# A nanobody at the acidic loop of a DUF861 protein

A proline, flanked by an aspartate and a glutamate, makes a rigid, nonpolar spot in an otherwise acidic loop. It belongs to the target, a DUF861 domain-containing protein from the Terrabacteria group.

Target sequence: MERYPGIFVSKVSTEEWEPDPEVGGEMHVLCAGLEVEAGLSRFPPGGDQPIRWTLPARETLLVLEGHARIEIAGGPTLGLGAGDMASLPKGAETTWHLTTPFKEFWVLAERQADI

Starting nanobody: QVQLVESGGGSVQPGGSLRLSCVVSGYTYDIRAMGWFRQVPGKGLEWVSGISLREDNIYYADSVKGRFTISQDNAKNTVYLQMNSLKPEDTAMYYCAAFERITYFRYAVIYWGKGTQVTVSS

Predicted complex (target, then binder):
Amino acid sequence: MERYPGIFVSKVSTEEWEPDPEVGGEMHVLCAGLEVEAGLSRFPPGGDQPIRWTLPARETLLVLEGHARIEIAGGPTLGLGAGDMASLPKGAETTWHLTTPFKEFWVLAERQADI
Amino acid sequence: QVQLVESGGGSVQPGGSLRLSCVVSGYTYDIRAMGWFRQVPGKGLEWVSGISLREDNIYYADSVKGRFTISQDNAKNTVYLQMNSLKPEDTAMYYCAAFERITYFRYAVIYWGKGTQVTVSS
């Protein structure tokens, strides 16, 4: 994935997946760092259990396949299908109901203050 | 060093029950989730069940849903897999896995146990 120092390359059709036991399914991490992590997540057919996810940073996502109904505590419920995008704030307490197979591209980012 | 020790495997007749345990020991960093995988010789690892230790998300593969129950005892650094209504197709080596967050957000390193055998036969 890192082809040159600080330059990461992959594709949505990747076959490189690792388990994501915190939220379930599998993930393909494109890049990981102090201020940004990005990658893919997928959930194969048959999984329909709700997923609780408190955002550790602002998460921006693009749904590639399937559908997600996202309940945000104290906020709206979103319905996102393939091609839809959303950006959710750090600290949001969310519950996700997936229609599988489900696949998304995500970016978790947080601007760090000067140290 | 983080170590995972599974126990509770054995032989049982179809319809029987077993309870697997996985104890985490050693230098523990930021373990955020644990889970169970299984492998029939000559086949790939199959994910079975997982639990996030902080938010208590619990997941099951469809093949075990309704029959298996994952739980945790944080005071003992232990995760359990209660396996009921066992079938011959549940025969496999069962592995515990622990997932340590090593980046700020999401990326994790996986620690594996050595496995415990479950055999379901008449």
């Amino acid at each position: 994935m890192e082809r040159y120092p600080g330059i990461f390359v992959s594709k949505v059709s990747t076959e490189e997946w690792e388990p994501d036991p915190e939220v379930g399914g599998e993930m393909h991490v494109l890049c990981a760092g102090l201020e940004v992590e990005a990658g893919l997540s997928r959930f194969p057919p048959g999984g329909d259990q709700p997923i609780r996810w408190t955002l550790p940073a602002r998460e921006t996502l693009l749904v590639l396949e399937g559908h997600a109904r996202i309940e945000i505590a104290g906020g709206p419920t979103l319905g996102l299908g393939a091609g839809d995008m959303a950006s959710l704030p750090k600290g949001a307490e969310t519950t996700w109901h997936l229609t599988t197979p489900f696949k998304e591209f995500w970016v978790l980012a947080e601007r760090q203050a000067d140290i | 060093q983080v170590q995972l020790v599974e126990s509770g495997g054995g032989s049982v007749q179809p319809g029987g029950s077993l309870r697997l345990s996985c104890v985490v020991s050693g230098y523990t960093y930021d373990i955020r989730a644990m889970g169970w995988f299984r492998q029939v010789p000559g086949k790939g690892l199959e994910w079975v069940s997982g639990i996030s230790l902080r938010e208590d998300n619990i997941y099951y593969a469809d093949s075990v849903k309704g029959r298996f129950t994952i739980s945790q005892d944080n005071a003992k650094n232990t995760v359990y897999l209660q396996m009921n209504s066992l079938k011959p197709e549940d025969t496999a080596m069962y592995y515990c896995a622990a997932f340590e967050r090593i980046t700020y957000f999401r990326y994790a390193v996986i620690y594996w146990g050595k496995g415990t055998q479950v055999t379901v036969s008449s």

All structures and binding effects here are computed, and none has been checked by experiment. Numbering runs sequentially along each chain, without an antibody scheme. Swaps are always in the binder, and each design is compared with the reference, the best design so far.

## The binder's three CDR loops

Problem: The starting nanobody is the first reference, and it has no reliable pose from which to read contacts. What do A33Y, S52Y, E55K and R101K do?

Solution: The calculation disfavors them. The binding mode stays uncertain, so contacts offer no explanation.

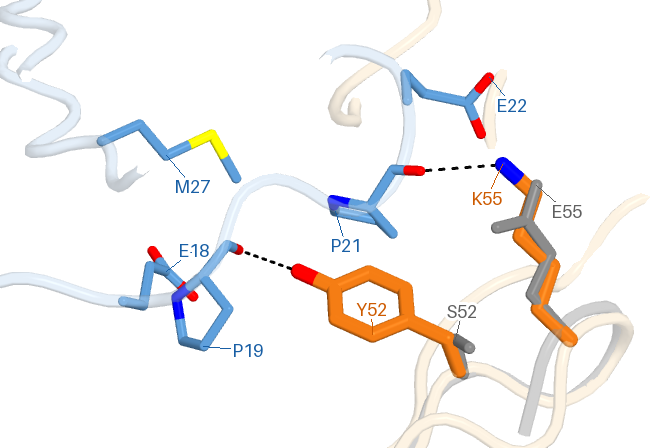
S52Y and E55K near target P21 and E22, with the old binder laid onto the new pose, old side chains gray, new ones orange and target residues blue. The close-ups each come from a single predicted structure, whose polar contacts are dashed; the discussion ignores those that don't recur across predictions.

Problem: How do A33E, D56Y, F99Y and Y104Q fare from the same start?

Solution: They are expected to hurt, and again no dependable pose emerges.

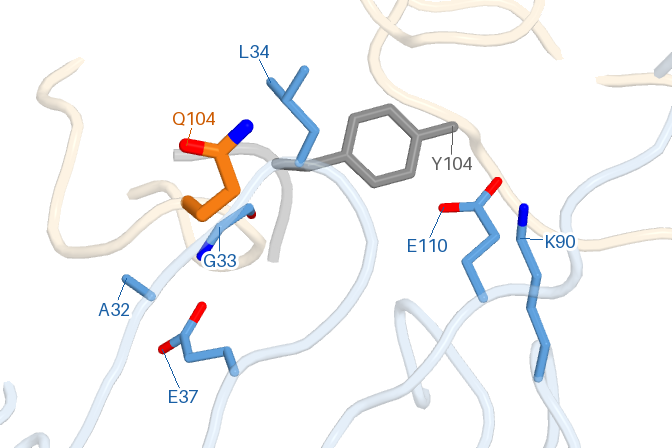
Y104Q with target A32, L34 and E37.

Problem: What about A33P alone, in CDR1?

Solution: This design is less likely to bind, by the model. Proline restricts the backbone, but without a settled pose the cause is unknown.

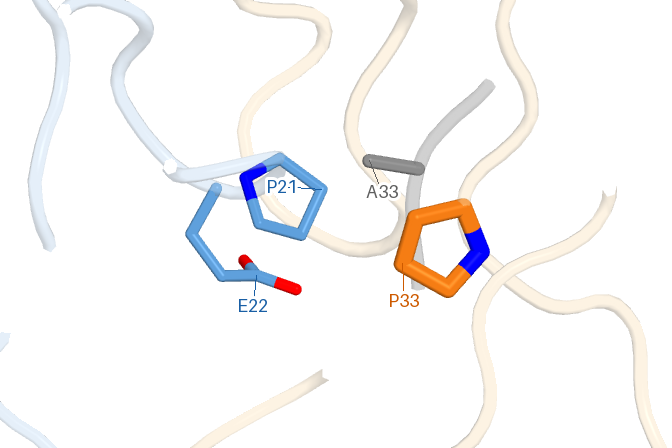
A33P with target P21 and E22.

Problem: What follows from N57R in CDR2 with Y104W, F105H and R106V in CDR3?

Solution: The set is predicted to be damaging, and the binder's placement remains unresolved.

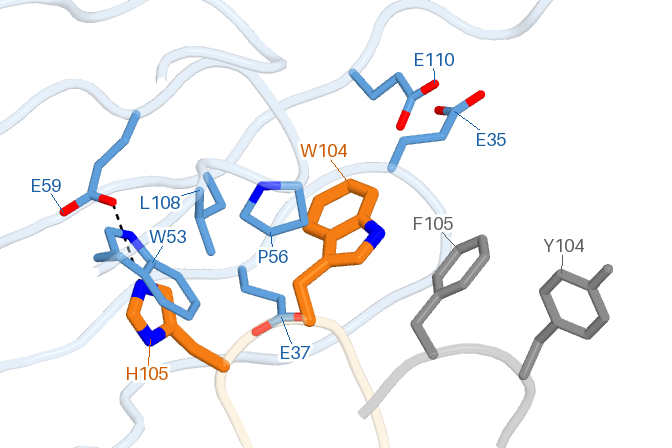
F105H and Y104W, overlaid near target E37, W53 and L108.

Problem: And I58T with F105K, R106Q and Y107W?

Solution: The calculation favors this design, which becomes the reference, and a defined pose appears. K105 forms a salt bridge with target D20, lies against target M27, W53, W106 and L108, and hydrogen-bonds through its backbone to target E37. Q106 meets target A32, W107 rests on target P21 and E22, and T58 only grazes target Q49. Lysine's hydrocarbon stem and charged tip plausibly suit a greasy patch bordered by acids, though no swap is isolated.

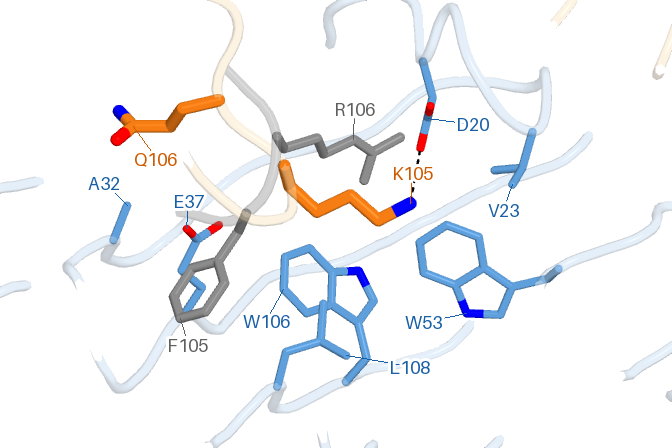
F105K and R106Q, overlaid near target D20, A32, W53 and W106.

## CDR3 against the loop and strands

Problem: Binder W107 rests on target P21 and E22. What does W107Y, a return to the starting residue, do?

Solution: It is expected to help and is carried forward. Tyrosine keeps both contacts, reaches target M27 and hydrogen-bonds to target E22, which binder R32 now touches too. The smaller ring probably fits better.

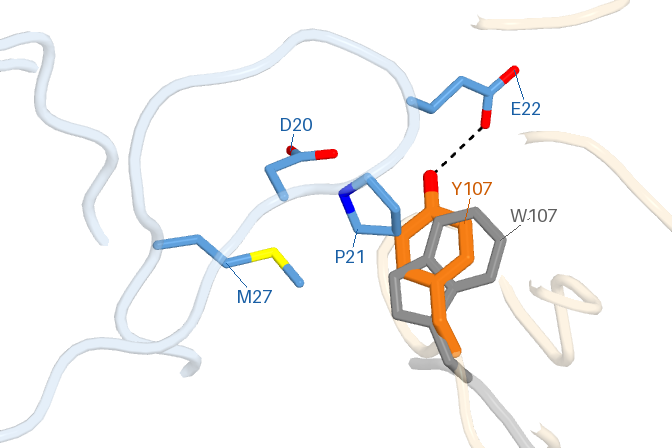
W107Y with target P21, E22 and M27.

Problem: Binder D56 has a backbone hydrogen bond to target R52, R101 pairs with target E22, K105 with target D20, and Y107 covers target P21. How do D56S, R101L, K105R and Y107R compare?

Solution: The model makes binding less likely. S56 keeps the backbone bond, but L101 gives up its salt bridge. R105 still pairs with target D20 and bonds to target S41, yet leaves target W53 and L108. R107 abandons the proline for a salt bridge with target E18. The lost packing may outweigh the new polar contacts.

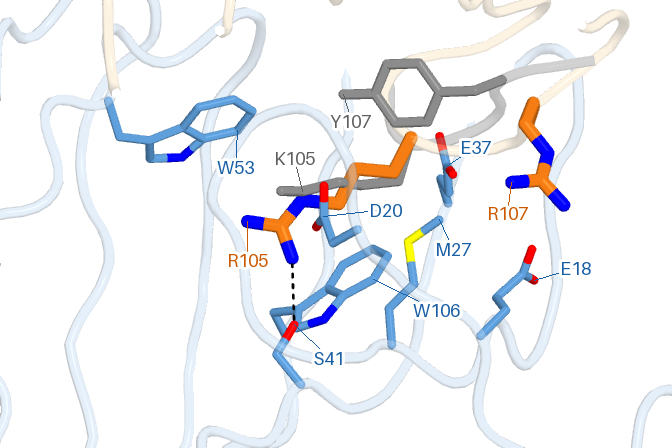
K105R and Y107R with target E18, D20, S41 and W53.

Problem: Binder F99 and Y107 both touch target P21, and Y107 hydrogen-bonds to target E22. What happens with F99P and Y107F?

Solution: The pair is predicted to be advantageous and joins the reference. The pose shifts: P99 stays on target P21, F107 lies against target D20, P21 and M27, and binder framework residue F37 reaches target P19 and P21. Binder E55 also escapes the like charge of target E22. These gains seem to outweigh the lost hydrogen bond.

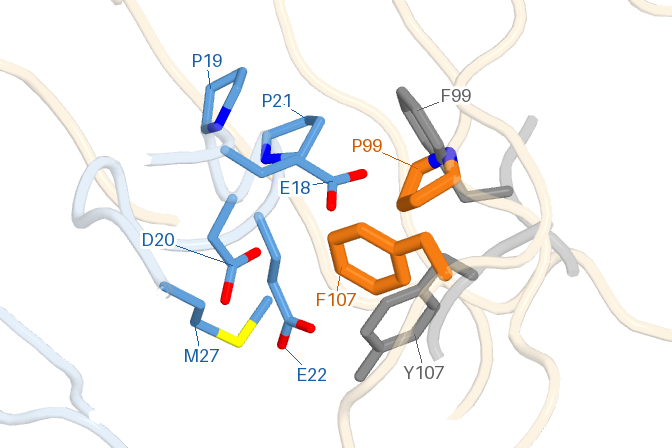
Y107F and F99P with target P19, D20, P21 and M27.

Problem: Binder T103 touches target A32 and hydrogen-bonds to target E37, while Y104 lies on target E37, P56, A57 and L108. What do T103G and Y104F do?

Solution: They are favored by the calculation, and both are kept. F104 retains the tyrosine's contacts, including a backbone bond to target E37, while G103 makes almost none. The contacts do not explain the gain, though glycine may let the loop bend more easily.

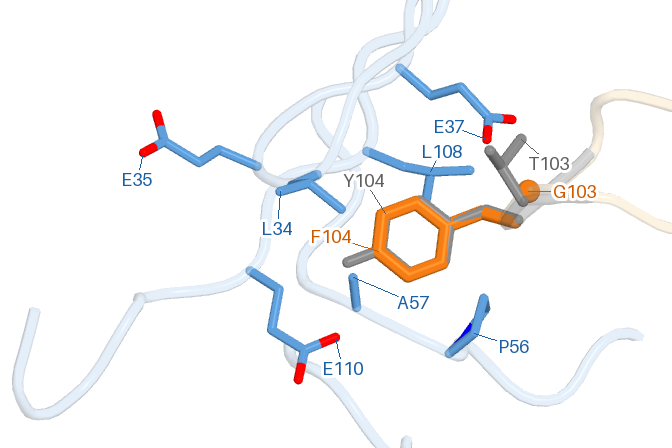
Y104F and T103G with target E37, P56, A57 and L108.

## Around target P21 and E22

Problem: Binder A33 sits against target E22. What is the effect of A33L?

Solution: It is expected to hurt badly. This single swap leaves no reliable pose, suggesting that there is little room beyond alanine's methyl group.

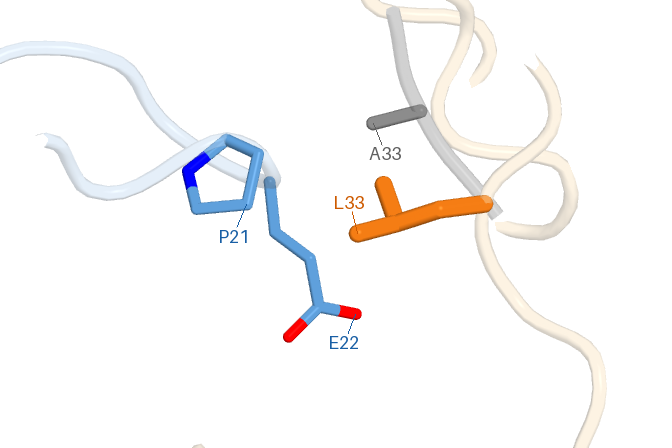
A33L with target P21 and E22.

Problem: Binder S52 also touches target E22, and G103 skims target E37. How do S52E and G103T fare?

Solution: Binding becomes far less likely, by the model, and the pose is lost. Threonine at 103 allowed a pose earlier, so suspicion falls on the new glutamate, which could repel target E22.

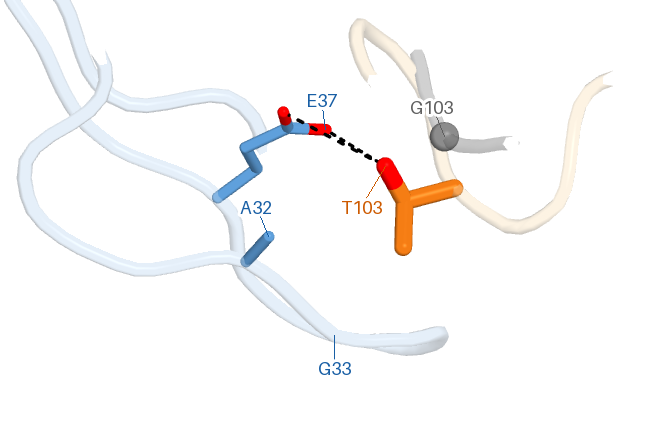
G103T with target A32, G33 and E37.

Problem: Binder I31 has no lasting contact, A33 meets target E22, and F107 and I110 flank target P21. What comes of I31D, A33P, F107Y and I110A?

Solution: The calculation strongly disfavors them. In a shifted pose, P33 and Y107 touch target P21, but D31 and A110 hold nothing. Binder F37 leaves target P19 and P21, and binder E55 again nears target E22. Thinner packing around the prolines is a likely cost.

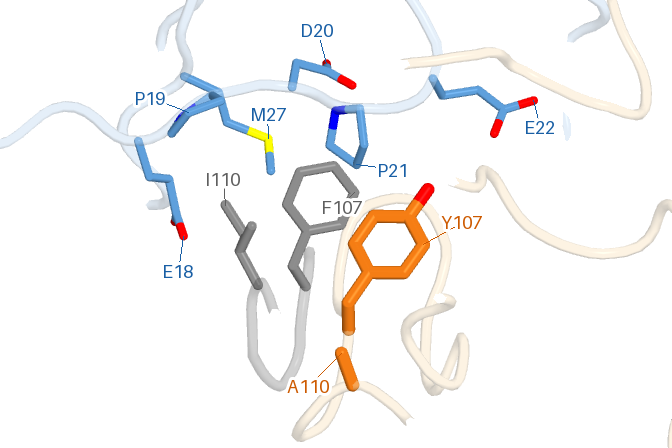
F107Y and I110A with target P19, P21 and M27.

Problem: Binder I51 brushes target E22, and P99 rests on target P21. What do I51A and P99Y change?

Solution: They are predicted to be very damaging. Y99 still touches target P21 and A51 grazes it, but the binder moves and its F37 loses both target prolines. A bulky ring at 99 may block the closer fit.

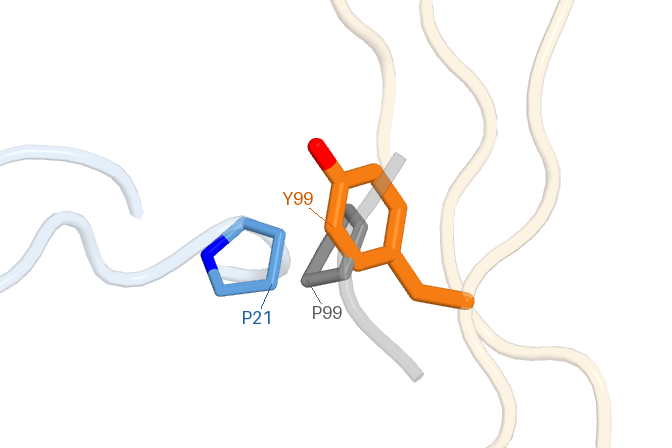
P99Y with target P21.

## CDR2, CDR3 and their neighbors

Problem: Binder M34 grazes target P21 and E22, and Y59 spans target E22, V23, Q49 and I51. F104 and K105 lie on the target's strands, with K105 now paired to target E59. How do M34T, Y59N, F104I and K105F perform?

Solution: This design is expected to hurt binding. T34 remains marginal, and N59 keeps a hydrogen bond to the backbone of target R52 but loses target E22 and Q49. I104 nearly disengages, while F105 moves toward target A57 and L108, roughly where F104 sat. Vacating the lysine's patch beside the target's tryptophans probably contributes.

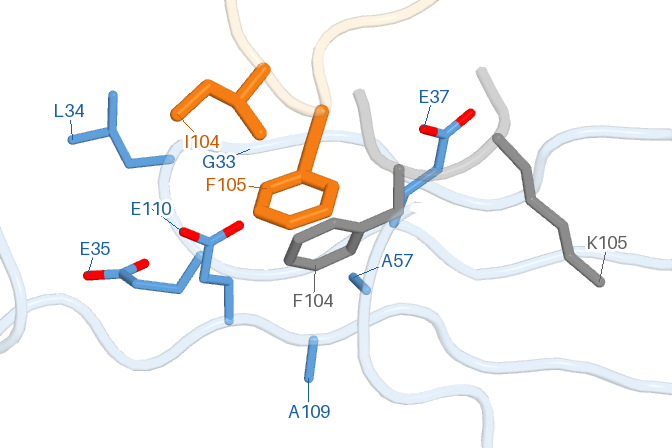
K105F and F104I, overlaid near target L34, E37, A57 and E110.

Problem: Binder A33 touches target E22, G35 skims target P21, N57 meets target R52, and F104 lies on target P56. What about A33L, G35D, N57I and F104Y?

Solution: The model heavily disfavors them and finds no trustworthy pose. A33L did as much alone, so the other swaps cannot be judged.

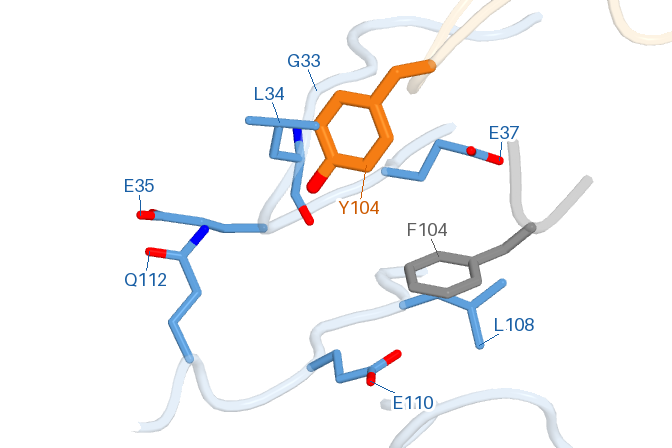
F104Y, laid onto the reference pose near target L34, E37 and L108.

Problem: Binder Y59 reaches from target E22 to I51, and P99 sits on target P21. What do Y59V and P99V do?

Solution: A large loss is predicted. The pose moves, V59 touches only target G24, V99 hardly reaches target P21, and binder F37 loses its hold. Valine seems too short to replace tyrosine's broad surface, though either swap could be responsible.

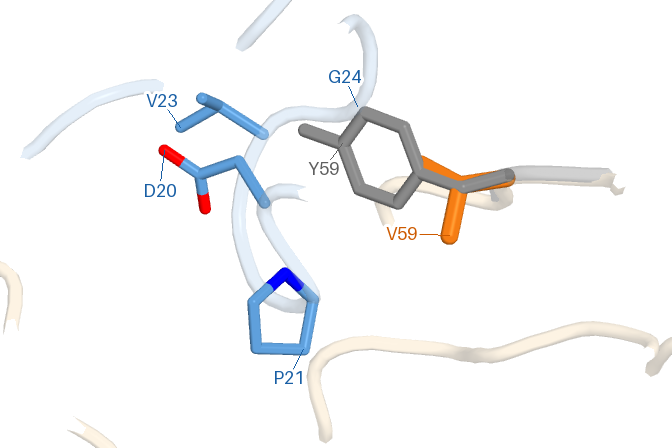
Y59V, overlaid near target V23 and G24.

Problem: Binder T58 and G103 make only glancing contacts, while P99 and F107 press on target P21. How do T58L, P99R, G103S and F107D fare?

Solution: Together they are much less likely to bind, by the model. In the altered pose, R99 pairs with target D20, binder R32 pairs with target E22 and E37, and S103 bonds backbone to backbone with target A32. However, L58 and D107 make no steady contact, and binder Y59 loses target Q49 and I51. Salt bridges apparently cannot replace that packing and the ring at 107.

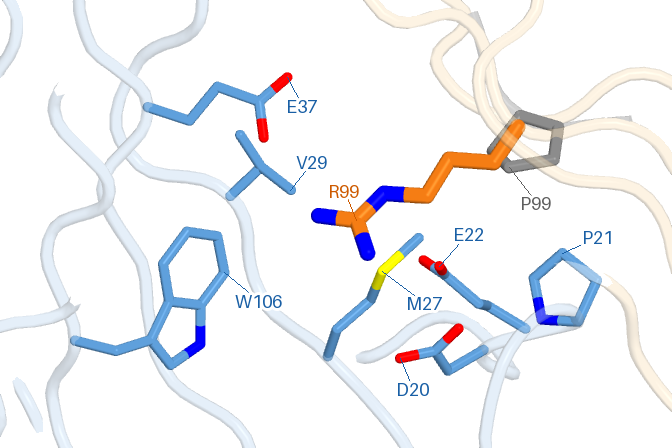
P99R, overlaid near target D20, P21 and M27.

Problem: Binder A33 abuts target E22, while Q106 touches target V29 and bonds through its backbone to target E37. What results from A33F and Q106E?

Solution: They are expected to hurt severely, and no clear pose survives. Crowding at 33 would match the leucine result, and an acid near target E37 may add repulsion.

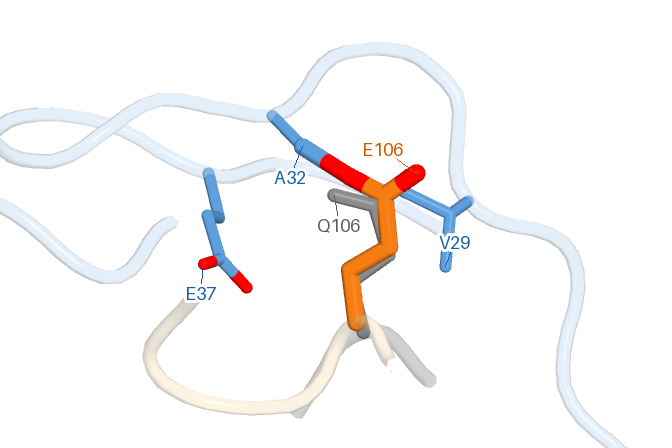
Q106E with target V29, A32 and E37.

## The whole interface

The best design is the reference made by T103G and Y104F, which also carries I58T, F99P, F105K, R106Q and Y107F. It has a confident modeled interface and is far more strongly favored by the calculation than the start.

Final nanobody: QVQLVESGGGSVQPGGSLRLSCVVSGYTYDIRAMGWFRQVPGKGLEWVSGISLREDNTYYADSVKGRFTISQDNAKNTVYLQMNSLKPEDTAMYYCAAPERIGFKQFAVIYWGKGTQVTVSS

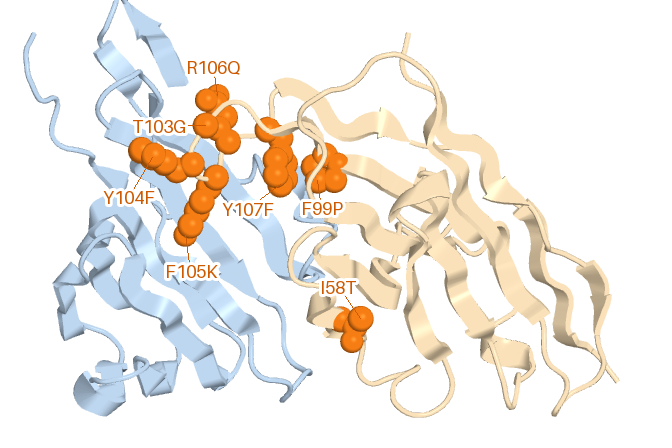
The final complex, with the target pale blue, the binder pale orange and side chains that differ from the start as orange spheres.

The predictions favor a nonpolar cradle for target P21, built from binder F37, W47, A97, P99, F107 and I110, with binder W112 on target P19. On the target's strands, they favor a flexible glycine at binder position 103, a phenylalanine at 104 against target P56 and L108, and a neutral glutamine at 106. Lysine at 105 runs past target W53 and W106 to target E59, and the backbone of binder 104 to 106 bonds to target E37. Binder Y59 supplies a broad ring across target V23 and I51, and binder K65 pairs with target D48.

The clearest thing to avoid is bulk at binder position 33. Evidence from combined swaps also argues against acids near target E22 and E37, replacing P99, shrinking Y59 or I110, and trading the ring at 107 for a charge.